# Recognizing the helical face of an Smr domain

A surface that mixes hydrocarbon with charge poses a double problem for an antibody. Covering nonpolar side chains is favorable, but covering their charged neighbors strips away water that must be replaced by suitable partners. The target here, an Smr domain-containing protein from Ignavibacteriota, presents such a surface: a helix bearing valine and isoleucine among acidic and basic residues, bordered by loops, a strand and another helix.

Target sequence: MHNYIYTLDIAHPPVSSDEAEVIMQVEVRKIRNSSSLRVLKIIHGYGSGGRGGTLKTTIRNWLFENRSSFRCMIDGEQANIYNEDIQQMLRECGHNADTDLRSPNRGITIVWVK

Starting antibody Fv: VH: QVQLQQSGPELVRPGASVKMSCKASGYTGTYAFRHWVKQRPGQALEWIGMILLVYDESTLNQKFRGKATLNVDKSSNTAYMQLSSLTSEDSAVYYCARLGDWDNYWGQGTTLTVSS VL: DIQMTQSPASLSASVGETVTITCRASENIDDKLTWYQQKQGKSPQLLVYNADNLAEGVPSRFSGSGSGTQFSLKINSLQPEDFGGYFCQHHHSLPYTFGGGTKLEVK

Modelled complex:
């Protein structure tokens, strides 16, 4: 089975904002150069009290500022089977069993890189 | 309970190079960075740079370009820093550290003495 | 580079007193400021992260406050083990920079 989604966990343990930006630049580059990977799923958390919330904001702001480099970004809160971007991604990239494509998760962001 | 174990003290002559190590003894996460910090008495600590262990990718403070080189051995979870063209200004305690928000811990430090 | 200005450089106080140490950033760093304690001959230990969050195991007599460019570390009712060095550090952008430190000594 072909899995085109790479899962990046930067919340366990959490990285700093500057570390996160470096990791994101590296991972996006690696996916662009990959023959099999097309999608980046980022686990950043959403926490209260500053543990995950700052990281979530940093990640999503960086993605927005760099959005011309991606097909789209999908907030995990908006992930479900009726999401038009997820539907299009599944049509172009193929079926995927990842439950985060079907169930909202505010601790993640999905990036359709290519 | 991660511990960072640094290599022992170094006494070297001006103009030489030295290589220090920093080994983690617990789980640090797939995307661990190792930071390096210089401490001299009477001066603020200085951030030297960081290295992403999984990809051996480093970012240096501009002040230390040409002075410091960062590398990793992924199989042993060990980061290295080499300092070149040593002068008395390089005499300091050098720390390696994890500098996440709350995931923050430091090695014991490596004392470097550059002496004629 | 963002400059961190820490004051005072040294401070004498007695057990039971309350002290405050300050850091000023040369530009906005949001809440991205860390406080460390460092005993002589030892490595730094995390006290406060993201301006006002106490690290695990840190006594509640420590508190951090501030945002933007002005930050404070307060130690209520000093204990003998609180004497030593204190630093701030920002992690808003690279390079990270540190305050010049405060030496807290027993009077």
């Amino acid at each position: 089975m072909h899995n085109y989604i790479y899962t990046l966990d930067i919340a366990h343990p959490p990285v700093s904002s500057d570390e996160a930006e470096v990791i994101m630049q590296v991972e996006v580059r690696k996916i662009r150069n990959s023959s099999s990977l097309r999608v980046l799923k980022i686990i950043h958390g959403y926490g209260s009290g500053g543990r995950g919330g700052t990281l979530k904001t940093t990640i999503r702001n960086w993605l927005f500022e760099n959005r011309s480099s991606f097909r789209c970004m999908i907030d995990g809160e908006q992930a479900n089977i009726y999401n038009e971007d997820i539907q299009q991604m599944l049509r172009e990239c193929g079926h995927n069993a990842d439950t985060d494509l079907r169930s909202p998760n505010r601790g993640i962001t999905i990036v359709w890189v290519k | 309970q991660v511990q960072l174990q640094q290599s022992g003290p170094e006494l070297v002559r001006p103009g030489a190079s030295v290589k220090m190590s920093c080994k983690a003894s617990g789980y640090t996460g797939t995307y661990a960075f190792r930071h390096w910090v210089k401490q001299r008495p009477g001066q603020a600590l200085e951030w030297i740079g960081m290295i992403l262990l999984v990809y051996d990718e480093s970012t240096l403070n501009q002040k230390f370009r040409g002075k410091a080189t960062l590398n990793v051995d992924k199989s042993s979870n060990t980061a290295y820093m080499q300092l070149s063209s040593l002068t008395s200004e390089d005499s300091a305690v050098y720390y390696c550290a994890r500098l996440g928000d709350w995931d923050n811990y430091w090695g014991q430090g490596t004392t470097l003495t550059v002496s004629s | 580079d963002i400059q961190m200005t820490q004051s005072p450089a040294s401070l004498s106080a007695s057990v039971g007193e309350t002290v405050t140490i300050t850091c000023r950033a040369s530009e906005n760093i949001d809440d991205k400021l860390t406080w460390y304690q460092q005993k002589q001959g030892k490595s730094p230990q995390l006290l406060v992260y993201n301006a006002d969050n106490l690290a695990e195991g840190v006594p509640s007599r420590f508190s951090g406050s501030g945002s933007g460019t002005q930050f404070s570390l307060k130690i209520n009712s000093l204990q003998p083990e609180d004497f030593g060095g204190y630093f701030c550090q920002h992690h808003h952008s690279l390079p990270y920079t540190f305050g010049g430190g405060t030496k807290l000594e027993v009077k």

Every structure and outcome below reflects a computational prediction rather than a laboratory measurement. Antibody residues are marked HC or LC for the heavy or light chain and are numbered sequentially along each chain; unmarked residues belong to the target. Each mutant is built from, and compared with, the best design so far, called the working design.

## The heavy-chain loops

The first mutant combines HC Trp102Pro with LC Leu94Ala. The tryptophan rests against Pro14 and Arg51, and the leucine against Asp18. The likely effect is that binding gets weaker. The mutant cannot be placed reliably on the target, so its contacts are unknown. Both changes remove contact surface, and proline may also constrain its loop.

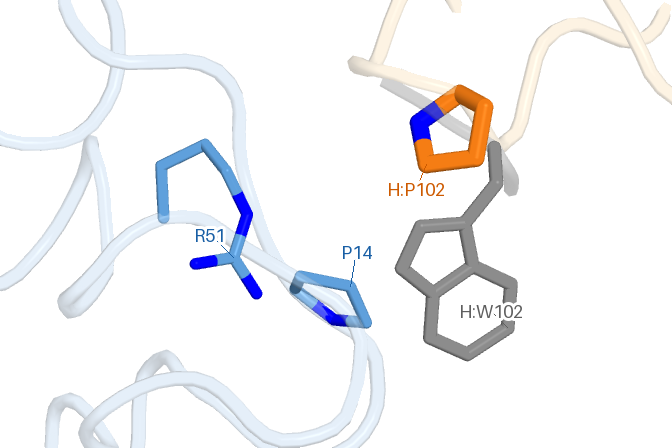
HC Trp102Pro beside Pro14 and Arg51, with the old side chain gray, the new one orange and target residues blue. Dashes in these pictures mark polar contacts in a single prediction; only those that persist from model to model count as bonds in the text.

HC Gly29Ala comes with HC Phe33Tyr. The glycine grazes Pro13, while the phenylalanine covers Glu19, Val22 and Ile23 on the helix. What the pair does, in the prediction, is reduce binding. No dependable arrangement emerges. A hydroxyl may be costly to bury against this patch, though the loss of glycine's flexibility could also matter.

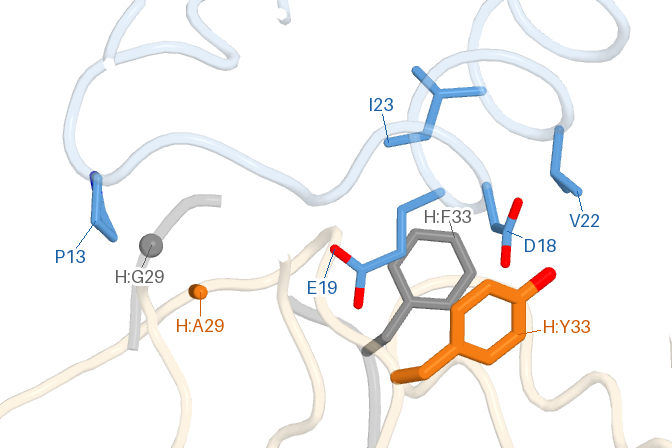
HC Phe33Tyr and HC Gly29Ala with Pro13, Glu19, Val22 and Ile23.

HC Tyr55His and HC Asp101Ser replace a tyrosine that lies along Val26, Glu27 and Lys30, hydrogen bonding to Glu27, and an aspartate that brushes Ser16. This mutant is predicted to bind the target more loosely. Its geometry is uncertain, but histidine's smaller ring plausibly cannot supply both the coverage and the reach of tyrosine.

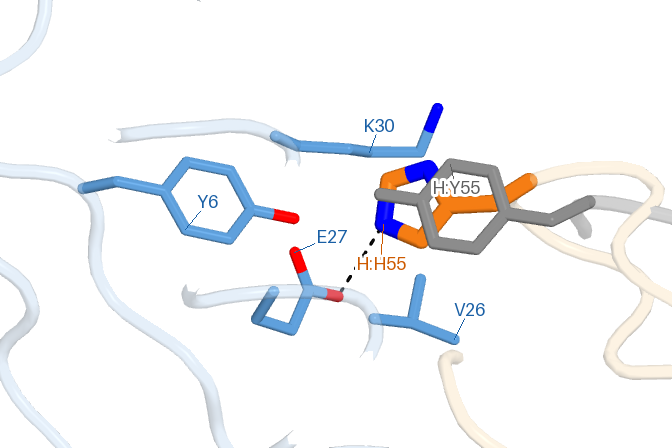
HC Tyr55His with Tyr6, Val26, Glu27 and Lys30.

HC Tyr31Leu is paired with HC Asp101Leu. This tyrosine hydrogen bonds to Tyr6 and leans on Leu8 and Ile23, spanning strand and helix; the aspartate has only its marginal contact with Ser16. The computed effect on binding is negative, and the complex is poorly defined. Leucine cannot form the tyrosine's hydrogen bond, which may account for part of the loss. The starting sequence remains the working design.

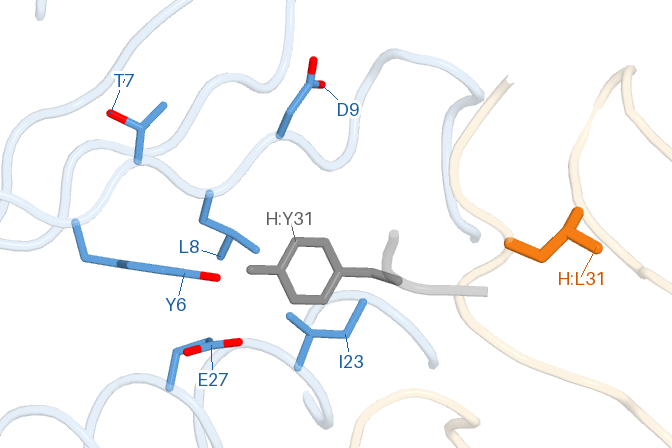
HC Tyr31Leu, overlaid on the earlier design's pose, with Tyr6, Leu8, Ile23 and Glu27.

## The light-chain edge

LC Asp30Met and LC Lys32Glu alter the first light-chain loop. The aspartate has no lasting target contact, and the lysine skims Ser17, Thr54 and Thr58. Together the changes likely favor complex formation, and both enter the working design.

LC Glu32 now lightly contacts Ser17, Arg51 and Thr54, while LC Met30 finds no steady partner. Elsewhere, HC Met50 meets Glu19, HC Tyr55 gains a hydrogen bond to Lys30, and HC Trp102 leaves Arg51. Exchanging a positive charge for a negative one near Arg51 is a reasonable explanation, although the two changes are not tested separately.

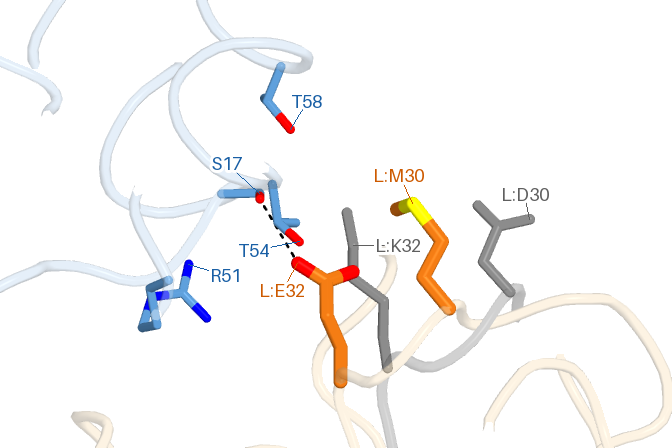
LC Lys32Glu and LC Asp30Met with Ser17, Arg51, Thr54 and Thr58.

## The nonpolar face of the helix

HC Phe33Val and HC Leu52Tyr redistribute bulk. The phenylalanine covers Glu19, Val22 and Ile23, and the leucine just reaches Val22 and Ile23. Given these changes, the mutant is expected to fall far short of the working design in binding. It has no trustworthy placement. A ring added at HC position 52 apparently cannot stand in for the one removed at HC position 33.

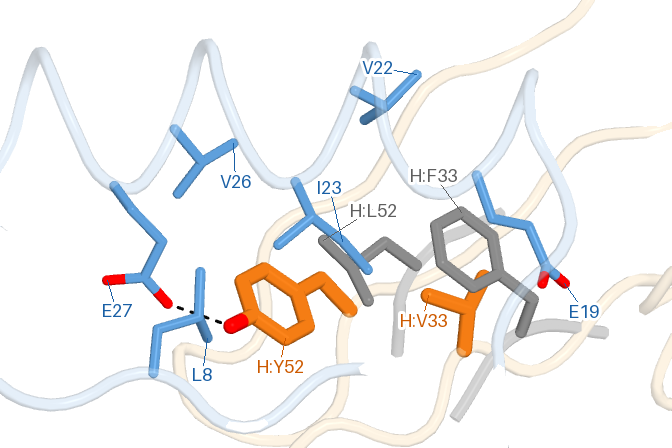
HC Leu52Tyr and HC Phe33Val with Glu19, Val22, Ile23 and Val26.

HC Phe33Tyr returns, now with HC Asp101Gln. The phenylalanine holds the same helical patch, and in this working design the aspartate forms a salt bridge with Arg51. The likely effect is that binding gets much weaker. The new contacts cannot be assigned, but a buried hydroxyl and a lost charge pair could each contribute.

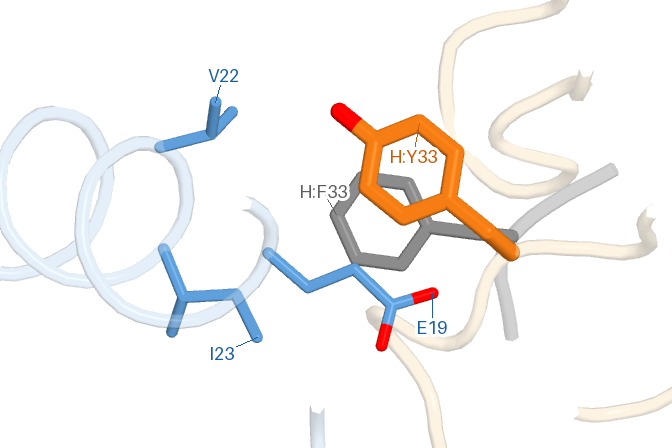
HC Phe33Tyr with Glu19, Val22 and Ile23.

The next mutant carries HC Tyr31His and HC Glu57Tyr. The original tyrosine hydrogen bonds to Tyr6 and Glu27 while touching Leu8 and Ile23; the glutamate lies against Val26. What these changes do, as modelled, is sharply reduce binding, leaving no well-defined complex. Histidine may be too short to bridge strand and helix, and the new tyrosine may crowd its surroundings.

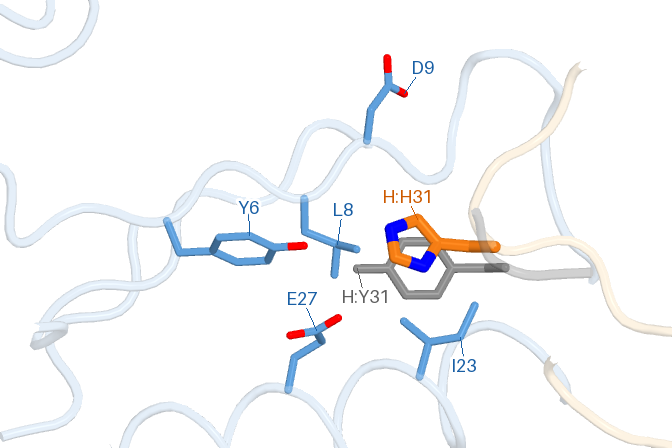
HC Tyr31His with Tyr6, Leu8, Ile23 and Glu27.

## The margins of the site

HC Thr30Lys and LC His91Ser replace a threonine with no persistent target contact and a histidine that only grazes Asp18. This mutant is predicted to bind more tightly, and both changes are carried forward. HC Lys30 hydrogen bonds to Tyr6, LC Ser91 stays in slight contact with Asp18, and HC Tyr55 loses its hydrogen bond to the target's Lys30. The gain may come from the added bond to the strand, from the room a smaller residue leaves near Asp18, or from both.

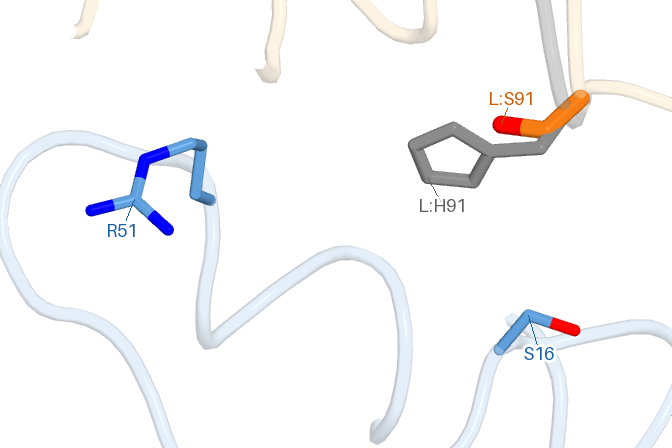
LC His91Ser with Ser16 and Arg51.

LC Glu32Asp shortens a side chain that brushes Ser17 and Thr54, and LC Ala55Glu adds charge at a position with no steady target partner. The predicted effect on binding is about neutral, so the working design stands. Neither new residue engages the target consistently. HC Trp102 regains Arg51 and LC Tyr96 adds a hydrogen bond to Asp18, perhaps offsetting the faint contacts lost.

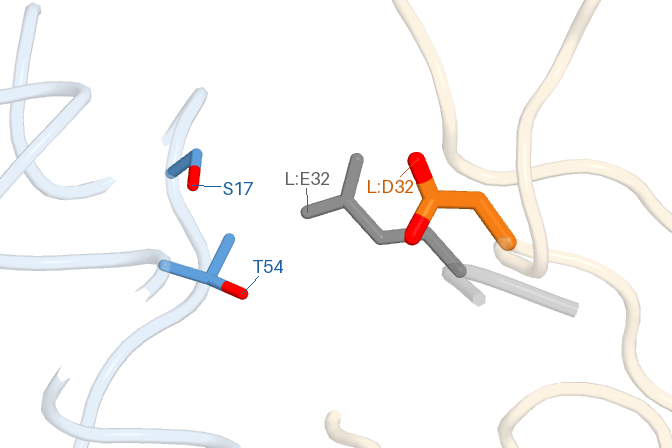
LC Glu32Asp with Ser17 and Thr54.

## Around Asp18 and Glu19

HC Phe33Met and HC Leu52Glu exchange the ring over Glu19, Val22 and Ile23 and the leucine resting on Ile23. The pair likely disfavors complex formation strongly. Without a reliable structure the cause is conjectural: methionine lacks the ring's rigid face, and glutamate brings charge to a nonpolar spot flanked by target acids.

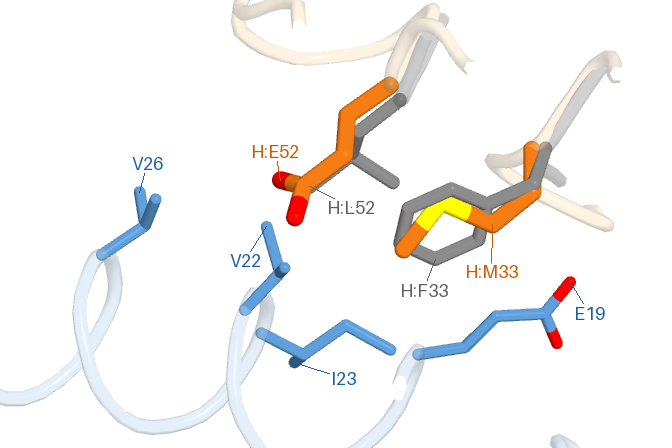
HC Phe33Met and HC Leu52Glu, overlaid on the earlier design's pose, with Glu19, Val22, Ile23 and Val26.

HC Tyr31Met accompanies HC His35Lys. The tyrosine bonds to Tyr6 and Glu27 and covers Leu8 and Ile23; the histidine hydrogen bonds to Glu19. Given these changes, binding is expected to fall far below that of the working design. The mutant's placement is unresolved. Lysine could in principle pair with Glu19, but it may fit poorly here, or any benefit may be outweighed by losing the tyrosine.

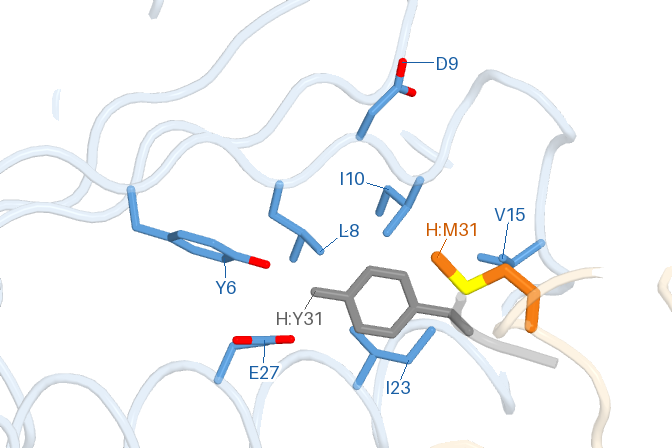
HC Tyr31Met with Tyr6, Leu8, Ile23 and Glu27.

HC Gly100Ser is combined with LC Tyr96Arg. The glycine makes no stable target contact, while the tyrosine hydrogen bonds to Ser16 and lies against Asp18. The likely effect is that binding gets much stronger, and both changes join the working design.

LC Arg96 preserves the tyrosine's contacts and adds salt bridges to Asp18 and Glu19. HC Met50 also reaches Val22, and LC Met30 settles against Thr54 and Thr57. Arginine's broad, positive guanidinium group suits adjacent carboxylates and is the plausible source of the gain. HC Ser100 has no steady target contact, but an influence on loop shape cannot be excluded.

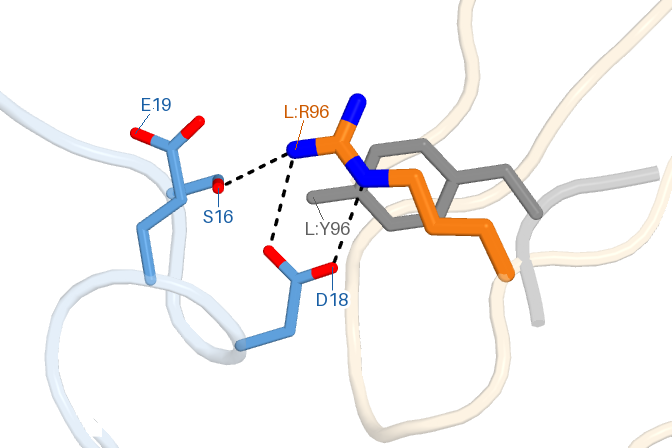
LC Tyr96Arg with Ser16, Asp18 and Glu19.

## The helix and its polar flank

HC Phe33Tyr now appears with HC Leu52Pro. The phenylalanine still covers Glu19, Val22 and Ile23, and the leucine only skims Val26. What the pair is predicted to do is reduce binding. HC Tyr33 keeps Glu19 and Ile23 but loses Val22, and the proline has no lasting partner. HC His35 and HC Arg98 gain interactions with Glu19, whereas HC Tyr55 loses packing with Lys30, HC Glu57 with Val26, and LC Met30 with Thr57. The hydroxyl, the proline or both may shift how the helix is seated.

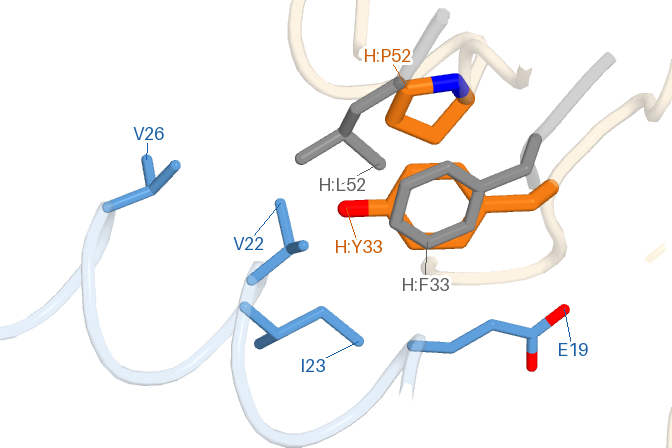
HC Phe33Tyr and HC Leu52Pro with Glu19, Val22, Ile23 and Val26.

HC Asp101Tyr and LC Glu32Gln each replace an acid that now forms a salt bridge with Arg51. The glutamate also hydrogen bonds to Ser17, including its backbone, and touches Thr54. The computed effect on binding is negative. LC Gln32 retains the Ser17 and Thr54 contacts, HC Tyr101 lies along Pro14, Val15 and Ser16 and bonds to the Val15 backbone, and LC Asp31 gains contact with Thr54. However, the salt bridges from both changed positions disappear, as does the hydrogen bond from LC Asn50 to Arg51. Added surface seems a poor substitute for charge pairing here.

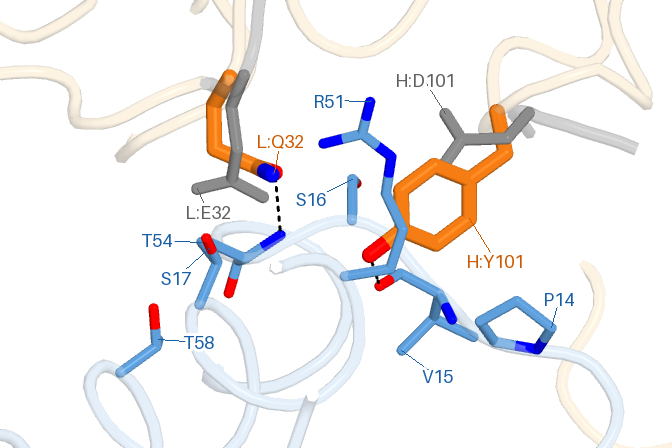
LC Glu32Gln and HC Asp101Tyr with Pro14, Val15, Ser16, Ser17, Arg51 and Thr54.

HC Met50Val shortens a side chain lying against Glu19 and Val22, while LC Ser91Arg enlarges a residue whose backbone hydrogen bonds to that of Asp18. The predicted effect on binding is strongly negative. HC Val50 scarcely reaches Val22, and HC Tyr31 loses its packing against Glu27. LC Arg91 keeps the backbone bond and adds contact with Ser16. A gap left by methionine, crowding by arginine, or both could explain the result.

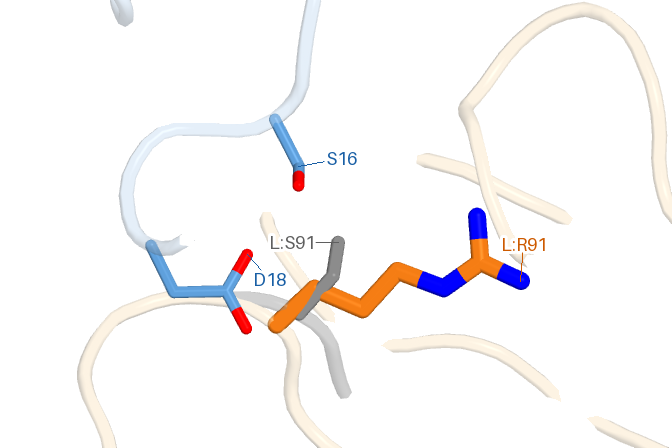
LC Ser91Arg with Ser16 and Asp18.

## The interface as a whole

The best design overall carries HC Thr30Lys, HC Gly100Ser, LC Asp30Met, LC Lys32Glu, LC His91Ser and LC Tyr96Arg. It is predicted to bind far better than the starting antibody, and its interface is modelled with confidence.

Final sequence: VH: QVQLQQSGPELVRPGASVKMSCKASGYTGKYAFRHWVKQRPGQALEWIGMILLVYDESTLNQKFRGKATLNVDKSSNTAYMQLSSLTSEDSAVYYCARLSDWDNYWGQGTTLTVSS VL: DIQMTQSPASLSASVGETVTITCRASENIMDELTWYQQKQGKSPQLLVYNADNLAEGVPSRFSGSGSGTQFSLKINSLQPEDFGGYFCQHSHSLPRTFGGGTKLEVK

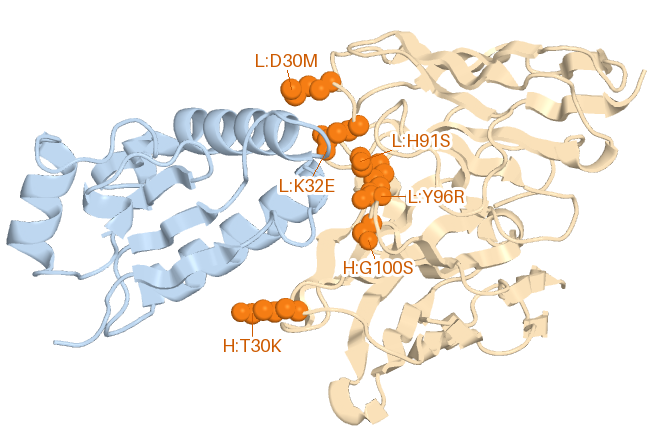
The final complex, with the target pale blue, the antibody pale orange and side chains that differ from the start as orange spheres.

Over the target's helix and strand, the predictions favor aromatic and nonpolar coverage. HC Phe33 lies over Val22 and Ile23, with the long HC Met50 alongside. HC Tyr31 and HC Tyr55 combine ring packing with hydrogen bonds to Glu27, and HC Tyr31 also bonds to Tyr6. At the edge, LC Met30 covers Thr54 and Thr57.

Around this core, they favor complementary charges: LC Arg96 against Asp18 and Glu19, HC Glu57 against Arg29, and HC Asp101, LC Asp31 and LC Glu32 around Arg51, assisted by LC Asn50. A small serine suffices at LC position 91, where the backbone makes the bond.

The predictions argue against replacing the central aromatic residues, even phenylalanine with tyrosine, and against shortening HC Met50 or neutralizing the partners of Arg51. Positive charge near the target's acids is not enough in itself, since mutants carrying HC Lys35 or LC Arg91 fare much worse. Because every mutant contains paired changes, these preferences for individual positions remain inferences.